A binder for this site on the YslB family protein from Exiguobacterium faces a problem of mixed chemistry. Acidic and basic side chains lie among phenylalanines, a methionine and stretches of loop, so the antibody has to cover greasy surface while keeping polar groups satisfied. All structures here are computed, and every effect comes from comparing predicted interfaces rather than from measurement.

Target: MSQPTFAIELLRDYVLTDLLGDDYAQVIYWSGKRVARKFPIMTNDELSAFFIEAGWGQLTLLKEKGNKFLFELVPPPSTQEKATGYHQLEAGFLAEQIAGRFQCVAEATPM

Starting antibody Fv: VH: EVQLQQSGAELVRPGASVKLSCTASGFTFSLYIVHWVKQRPEQGLEWIGRINAYNGDTRYAPKFQDKATITADTSSNTAYLQLSSLTSEDTAVYYCTRPEISPDTYKEYWGQGTTLTVSS VL: DIQMTQTTSSLSASLGDRVTISCRASQDIKNTLNWYQQKPDGTVKLLIYYTSRLTSGVPSRFSGSGSGTDYSLTISNLEQEDIATYFCQQVYSSPWTFGGGTKVEIK

In silico complex, binder last:
């Protein structure tokens, strides 16, 4: 479902960045983990569908080796040029979904 | 009210093809992922495959790779299961299922089932 | 493919009994295990996801437990409406295989 781009941009880009200041990347990463705990997801297919529905872009699992997962996120055009810390929300969400699925502690590093 | 409404019972001949449908309504935080499941008498449930309706991507259990084709029409909220080269082994009840994202819980809805009978 | 085994195909119990249904996976499935109820009329519902989490609307007399390869579903106080066949399903690795089912009947 499409969402109003301006409303999302206003909240994520201007309100939250102003409110959180220098702590933005760290706090938004942790917030992503909390959102993940709120919305249980069972499979990678459901995870990628959630990303589309949330307006976070197209998520693809590229590789799974042992206890490491490599995902590619292709963000919507409106967010592709955002600062590195912008997508920490998505990173925290993804980390917590993997942690819950495998009942372990997980951390994600956007590149 | 969330519903998955499946098409009616089918009686078909061996060698023919059939296309079953599953139409969704009432979903809110829904994921457009539809699974198909087969159940024969005295046998368990068998996962056939699924479609991600957002991009059309499909996956099938190996047993059904050459038997089943899953498609979707997002404009009508309908998914389809096509079964080809029918044999008596395809006589079964077929279910569609779809997840719904909800805060603090995971939901999965099942259609009422479609009975397929393959008989000469 | 991961095989899911429910060794008990049918069991009989009295109303009010505690009933436990077992499910074993052929390999570790990391608790990615669902339980389904199929009523005699064919209606199928998800009861429990992720081994132990009840989906909304499911009575608290249902519970799930397990880890690794061994899982169970427990009905703490069997009621008439619980007469059904119960299936486990792993969603760890495609294909998402089901157990053979356990039919619960009243004595």
């Amino acid at each position: 479902m499409s969402q109003p781009t301006f409303a999302i941009e206003l909240l994520r880009d201007y309100v939250l960045t102003d409110l959180l200041g220098d702590d933005y990347a760290q706090v938004i990463y942790w917030s992503g983990k909390r959102v993940a705990r709120k919305f249980p997801i069972m499979t990678n297919d459901e995870l990628s569908a959630f990303f589309i529905e949330a307006g976070w872009g197209q998520l693809t699992l590229l590789k799974e080796k042992g206890n490491k997962f490599l995902f590619e996120l292709v963000p919507p055009p409106s967010t592709q040029e955002k600062a590195t810390g912008y997508h920490q929300l998505e990173a925290g969400f993804l980390a917590e979904q993997i942690a819950g699925r495998f009942q372990c502690v997980a951390e994600a590093t956007p590149m | 009210e969330v519903q998955l409404q499946q098409s009616g019972a089918e009686l078909v001949r061996p060698g023919a093809s059939v296309k079953l449908s599953c139409t969704a309504s009432g979903f809110t935080f829904s994921l457009y992922i539809v699974h198909w499941v087969k159940q024969r008498p005295e046998q368990g449930l068998e996962w056939i495959g699924r479609i991600n309706a957002y991009n059309g991507d499909t996956r099938y259990a190996p047993k059904f790779q050459d038997k089943a084709t899953i498609t979707a029409d997002t404009s009508s909220n309908t998914a389809y299961l096509q079964l080809s080269s029918l044999t008596s082994e395809d006589t079964a009840v077929y279910y569609c299922t779809r997840p719904e994202i909800s805060p603090d819980t995971y939901k999965e809805y099942w259609g009422q089932g479609t009975t397929l009978t393959v008989s000469s | 493919d991961i095989q899911m085994t429910q060794t008990t195909s049918s069991l009989s119990a009295s109303l009010g009994d505690r009933v436990t249904i077992s499910c074993r996976a052929s390999q570790d499935i990391k608790n990615t295990l669902n339980w389904y109820q199929q009523k005699p009329d064919g209606t199928v519902k998800l009861l429990i996801y992720y081994t132990s989490r009840l989906t909304s609307g499911v009575p608290s007399r249902f519970s799930g437990s397990g880890s690794g390869t061994d899982y169970s579903l427990t009905i703490s106080n069997l009621e008439q409406e619980d007469i059904a066949t119960y299936f486990c399903q792993q969603v760890y690795s495609s294909p998402w295989t089901f157990g053979g089912g356990t039919k619960v009947e009243i004595k």

Heavy and light chain residues carry the prefixes H: and L:, target residues carry none, and numbering runs sequentially along each chain. At the start, the heavy chain covers K38, F39 and the helix from D45 to E53. The light chain meets G100 to Q103, and both chains share the loop around M42.

## H:Y32K

The first mutant, H:Y32K, is predicted to bind more tightly than the starting design. Neither side chain at this CDR-H1 position makes steady contact with the target. Elsewhere, H:I33 loses touch with E46, and L:Y50 trades a hydrogen bond to the G100 backbone for one to the I41 backbone. These contacts do not clearly explain the gain, which may be indirect. H:K32 is carried forward.

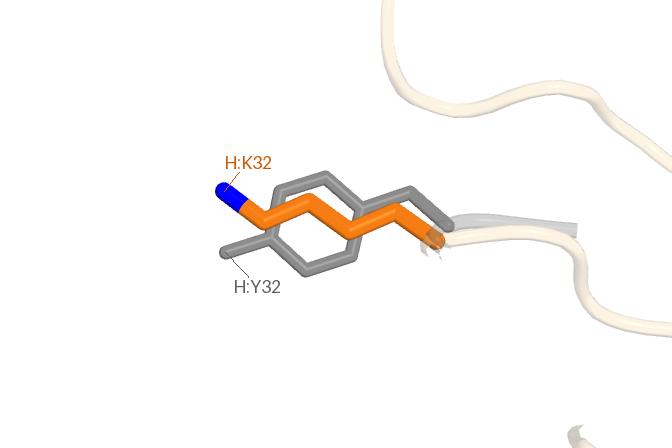
H:Y32K, with no target residue near enough to draw; close-ups show the old side chain in gray, the new in orange and target residues in blue. Throughout, dashed lines are the polar contacts of just the one model drawn; the text counts only contacts that most of the models share.

## H:Y106P/L:Y49I

With H:Y106P/L:Y49I, predicted affinity falls relative to the best design so far. In CDR-H3, H:Y106 lies against P40, M42 and E46 and hydrogen-bonds to E46, whereas proline reaches only P40. At framework position L:49, isoleucine keeps tyrosine's contacts with P40 and M42. Losing the reach and hydroxyl of H:Y106 is the likelier cause, though the substitutions are not tested separately. Both tyrosines stay.

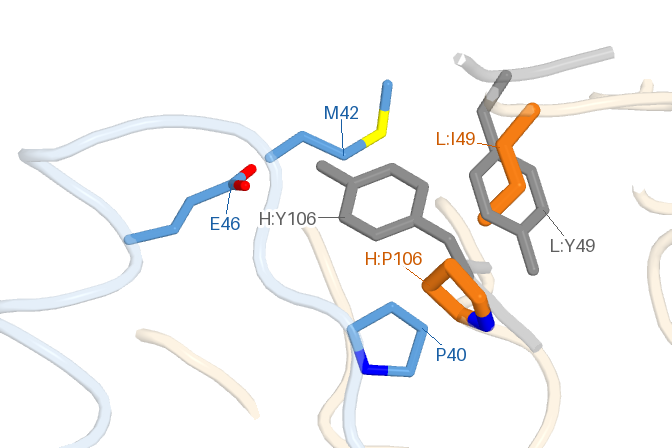
H:Y106P/L:Y49I beside P40, M42 and E46.

## H:I101E

H:I101E is predicted to be strongly deleterious. This CDR-H3 isoleucine rests against F39, F50 and E53. Glutamate touches I41 and F50 instead, and H:L31 loses its hold on E46, A49 and F50. A carboxylate probably pays heavily for giving up water beside aromatic rings, especially with target glutamates nearby. Isoleucine is retained.

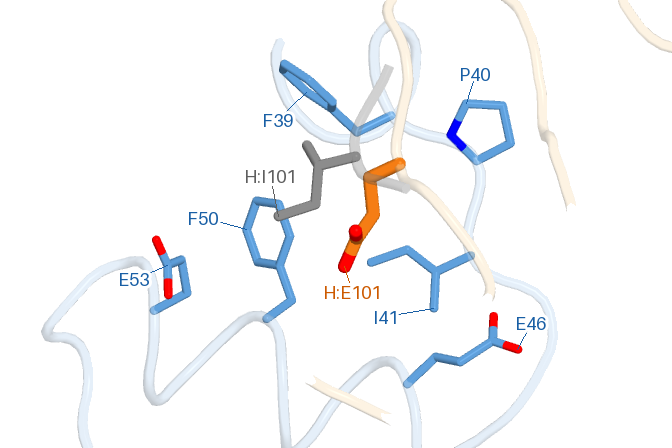
H:I101E among F39, P40, I41, E46, F50 and E53.

## H:S102G

Next door, H:S102G is predicted to be neutral. Serine and glycine both just graze K38, F39 and P40. Contacts shuffle elsewhere, with H:I101 picking up I41 and E46 while H:P103 lets go of K38. The serine hydroxyl seems to contribute little, and the design is left unchanged.

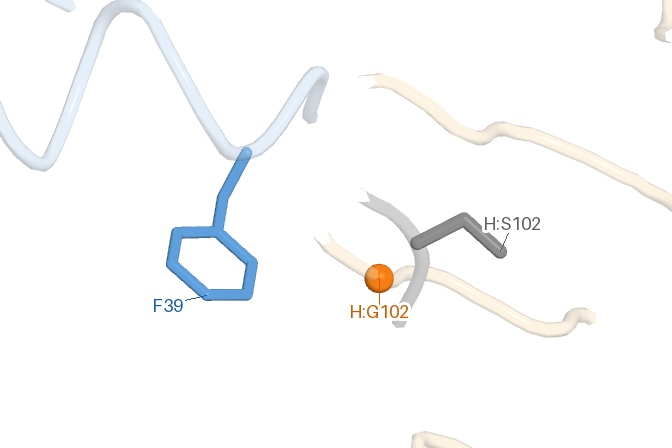
H:S102G next to F39.

## H:P99T/H:S102N

Computed binding holds about level with H:P99T/H:S102N. At H:99 in CDR-H3, proline's packing against E46 gives way to a threonine hydrogen bond with the same residue. H:N102 stays as peripheral as serine, while H:P103 and H:D104 lose their packing against K38. The new bond may merely offset what is lost, and neither substitution is kept.

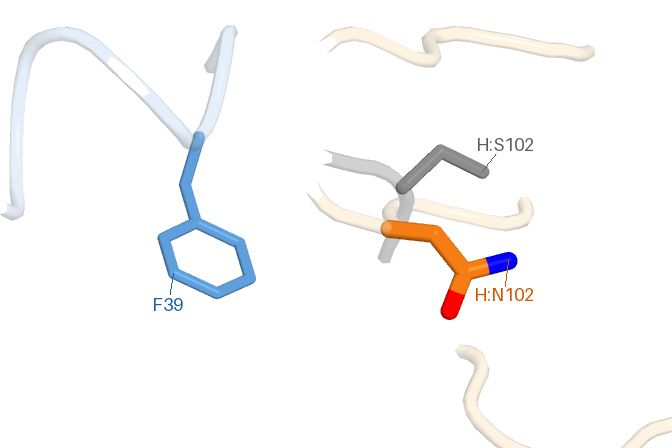
H:S102N, one substitution of the pair, next to F39.

## L:T32E/L:R53Y

The mutant L:T32E/L:R53Y is predicted to bind more weakly. In CDR-L1, L:T32 sits against R101 and F102, and glutamate exchanges that packing for a salt bridge to R101. In CDR-L2, L:R53 brushes G100, while tyrosine finds no steady partner. L:Y92 also loses F102, and L:N31 loses Q103. Either substitution could be responsible, but an exposed salt bridge may be poor compensation for lost packing. The pair is dropped.

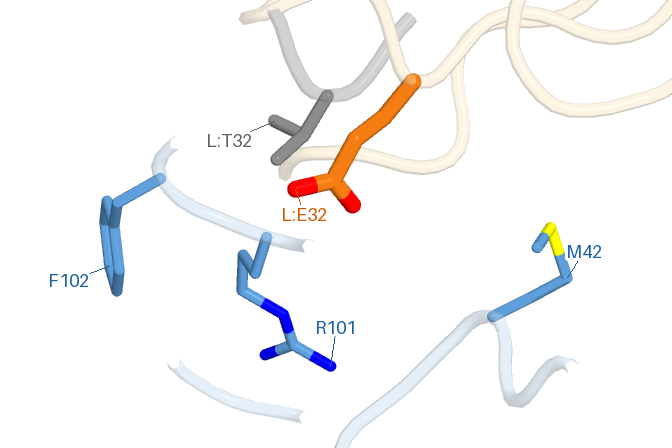
L:T32E near M42, R101 and F102.

## L:W96L

L:W96L leaves predicted affinity essentially unchanged. The CDR-L3 tryptophan touches T43, and the smaller leucine makes no lasting contact. That contact therefore seems to be worth little, though with nothing gained, tryptophan stays.

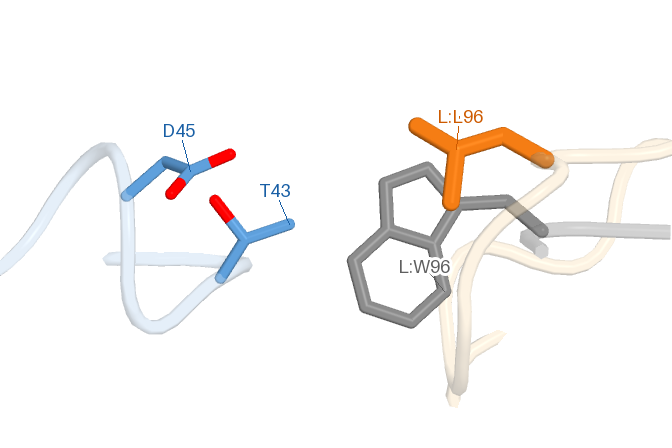
L:W96L near T43 and D45.

## L:V91L

Also in CDR-L3, L:V91L is predicted to be neutral. Valine only skims M42 and T43, while the longer leucine settles against both. Meanwhile, L:N31 loses Q103, L:T32 loses R101, and L:Y50 gives up its bond to the I41 backbone. Local gains may be cancelled by these losses, and this mutant is set aside.

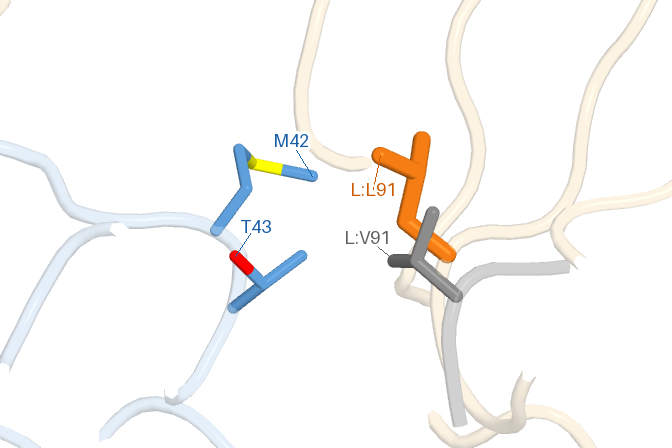
L:V91L beside M42 and T43.

## L:Y50N

Predicted affinity rises with L:Y50N. The CDR-L2 tyrosine lies against M42 and R101 and hydrogen-bonds to the I41 backbone. Asparagine keeps that packing but bonds to the G100 backbone instead, and its own backbone bonds to Q103. L:W96 loses T43. A compact amide can both donate and accept hydrogen bonds, and it plausibly fits the polar groups at this helix end well. This becomes the best design so far.

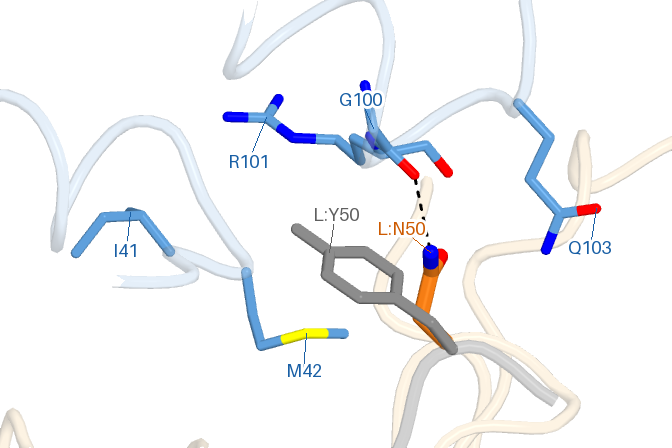
L:Y50N among I41, M42, G100, R101 and Q103.

## L:T55S

L:T55S makes no appreciable difference to computed binding. Neither residue at this CDR-L2 position steadily touches the target, so removing a methyl group has little to act on. Threonine remains.

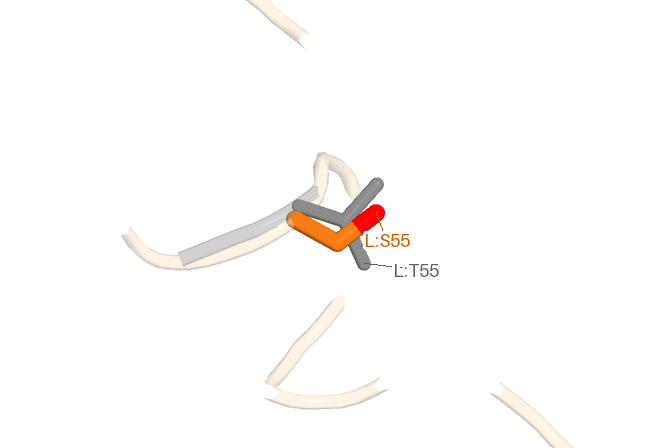
L:T55S, with no target residue near enough to draw.

## L:N34W/L:N50W

The double mutant L:N34W/L:N50W is predicted to bind about as well as the best design so far. In CDR-L1, L:N34 barely reaches M42, whereas tryptophan leans on T43. L:W50 gives up the bonds to G100 and Q103, bonds to the I41 backbone and packs against I41, T43 and R101. The binding pose shifts, with H:I101 moving from F39 toward P40 and M42. Bulk can apparently be accommodated in a different arrangement, but without predicted benefit, so both asparagines stay.

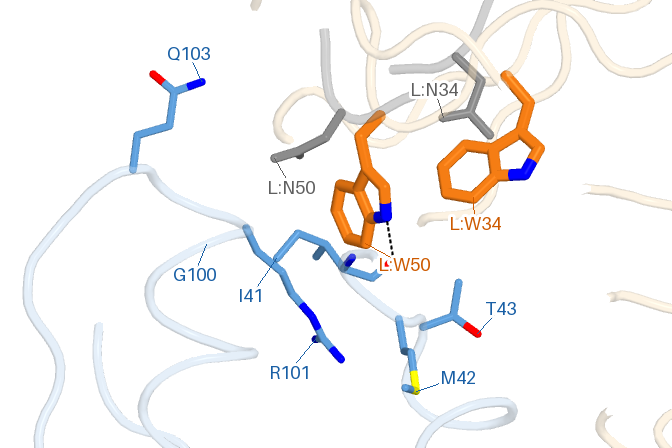
L:N34W/L:N50W among I41, M42, T43, G100, R101 and Q103.

## L:N31F/L:V91L

Computed binding goes up with L:N31F/L:V91L. At L:31 in CDR-L1, phenylalanine packs against Q103 as asparagine did, perhaps covering it better with its broad ring. L:L91 only grazes T43 this time, and H:Y106 loses P40. Since L:V91L alone was predicted to be neutral, the phenylalanine is the likelier contributor, although that comparison predates L:N50. Both substitutions are carried forward.

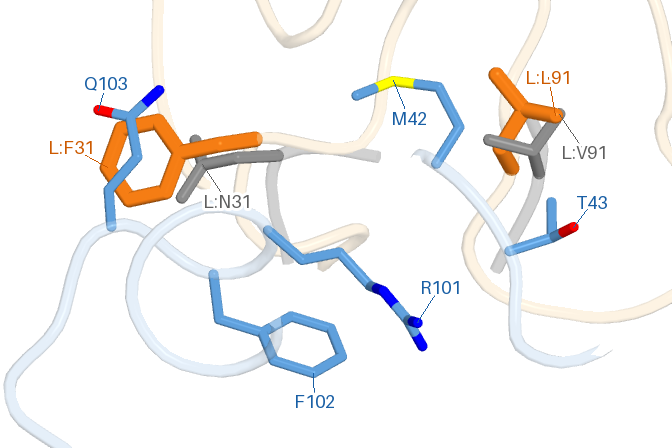
L:N31F/L:V91L near M42, T43, R101, F102 and Q103.

## L:F31D

L:F31D is predicted to be deleterious. Aspartate hardly reaches Q103, where phenylalanine made firm contact. L:T32 also loses R101 and F102, and L:N50 loses its bond to the G100 backbone. H:Y106 and L:W96 regain P40 and T43, apparently without making up the difference. An uncharged side chain resting on Q103 may steady this whole corner, and phenylalanine stays.

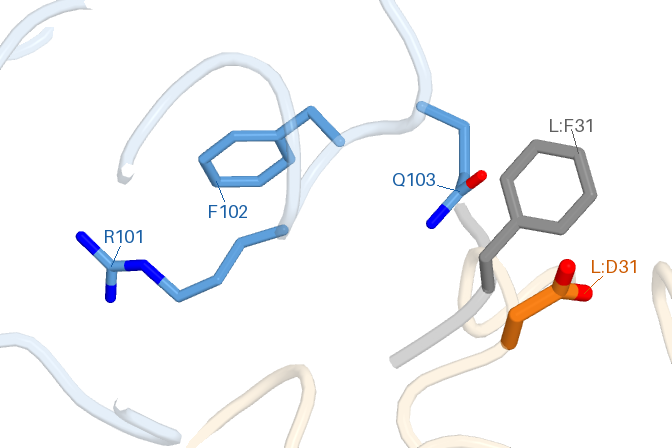
L:F31D beside R101, F102 and Q103.

## L:Y49K

With L:Y49K, computed binding goes down. Tyrosine covers P40 and M42, while lysine keeps M42 and swaps packing on P40 for a hydrogen bond to its backbone. H:Y106 regains P40 but loses M42 and its bond to E46, and H:D104 stops packing against K38. A flexible, charged chain probably suits this nonpolar patch less well than a ring, and may unsettle CDR-H3. Tyrosine is retained.

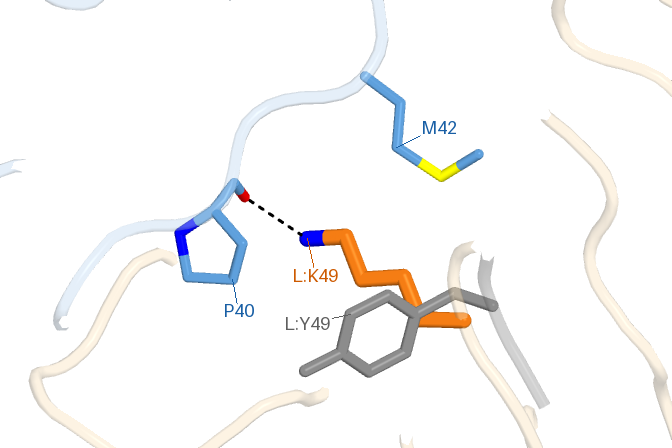
L:Y49K against P40 and M42.

## H:P103L

H:P103L is predicted to be neutral. Leucine meets K38 and F39 just as proline does, while H:Y106 regains P40 and H:D104 loses its packing against K38. Either nonpolar side chain seems adequate at this CDR-H3 position, and proline stays.

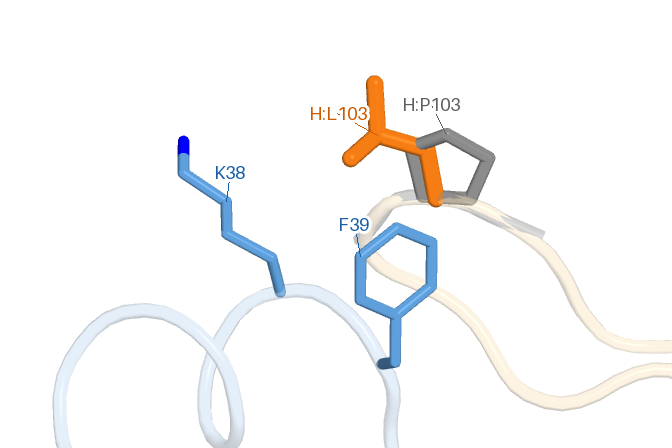
H:P103L against K38 and F39.

## What the target wants

The best design overall carries H:Y32K/L:N31F/L:Y50N/L:V91L. It is predicted to bind far more tightly than the start, with a confidently modelled interface.

Final design: VH: EVQLQQSGAELVRPGASVKLSCTASGFTFSLKIVHWVKQRPEQGLEWIGRINAYNGDTRYAPKFQDKATITADTSSNTAYLQLSSLTSEDTAVYYCTRPEISPDTYKEYWGQGTTLTVSS VL: DIQMTQTTSSLSASLGDRVTISCRASQDIKFTLNWYQQKPDGTVKLLIYNTSRLTSGVPSRFSGSGSGTDYSLTISNLEQEDIATYFCQQLYSSPWTFGGGTKVEIK

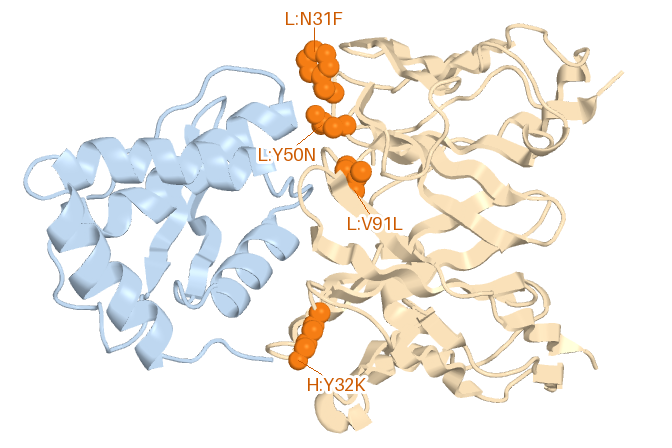
The final complex, with the target in pale blue, the binder in pale orange and side chains that differ from the start as orange spheres.

On the heavy chain, the predictions most clearly favor a hydrophobic side chain at H:101 against F39 and F50. They also appear to favor tyrosine at H:106, spanning M42 and E46. H:R50 forms a salt bridge with D45, H:D104 forms one with K38, and H:Y54 hydrogen-bonds to E53, though these positions were never varied. Lysine is preferred to tyrosine at H:32, for reasons that remain unclear.

On the light chain, they favor tyrosine at L:49 over P40 and M42, asparagine at L:50 bonding to G100 and Q103, and phenylalanine at L:31 against Q103, probably with L:T32 kept against R101 and F102. H:102, H:103, L:55, L:91 and L:96 tolerate the substitutions tried.

The main thing to avoid is putting charge where an uncharged side chain already packs against the target. Predicted affinity falls in every such mutant here, even when a new salt bridge or hydrogen bond forms.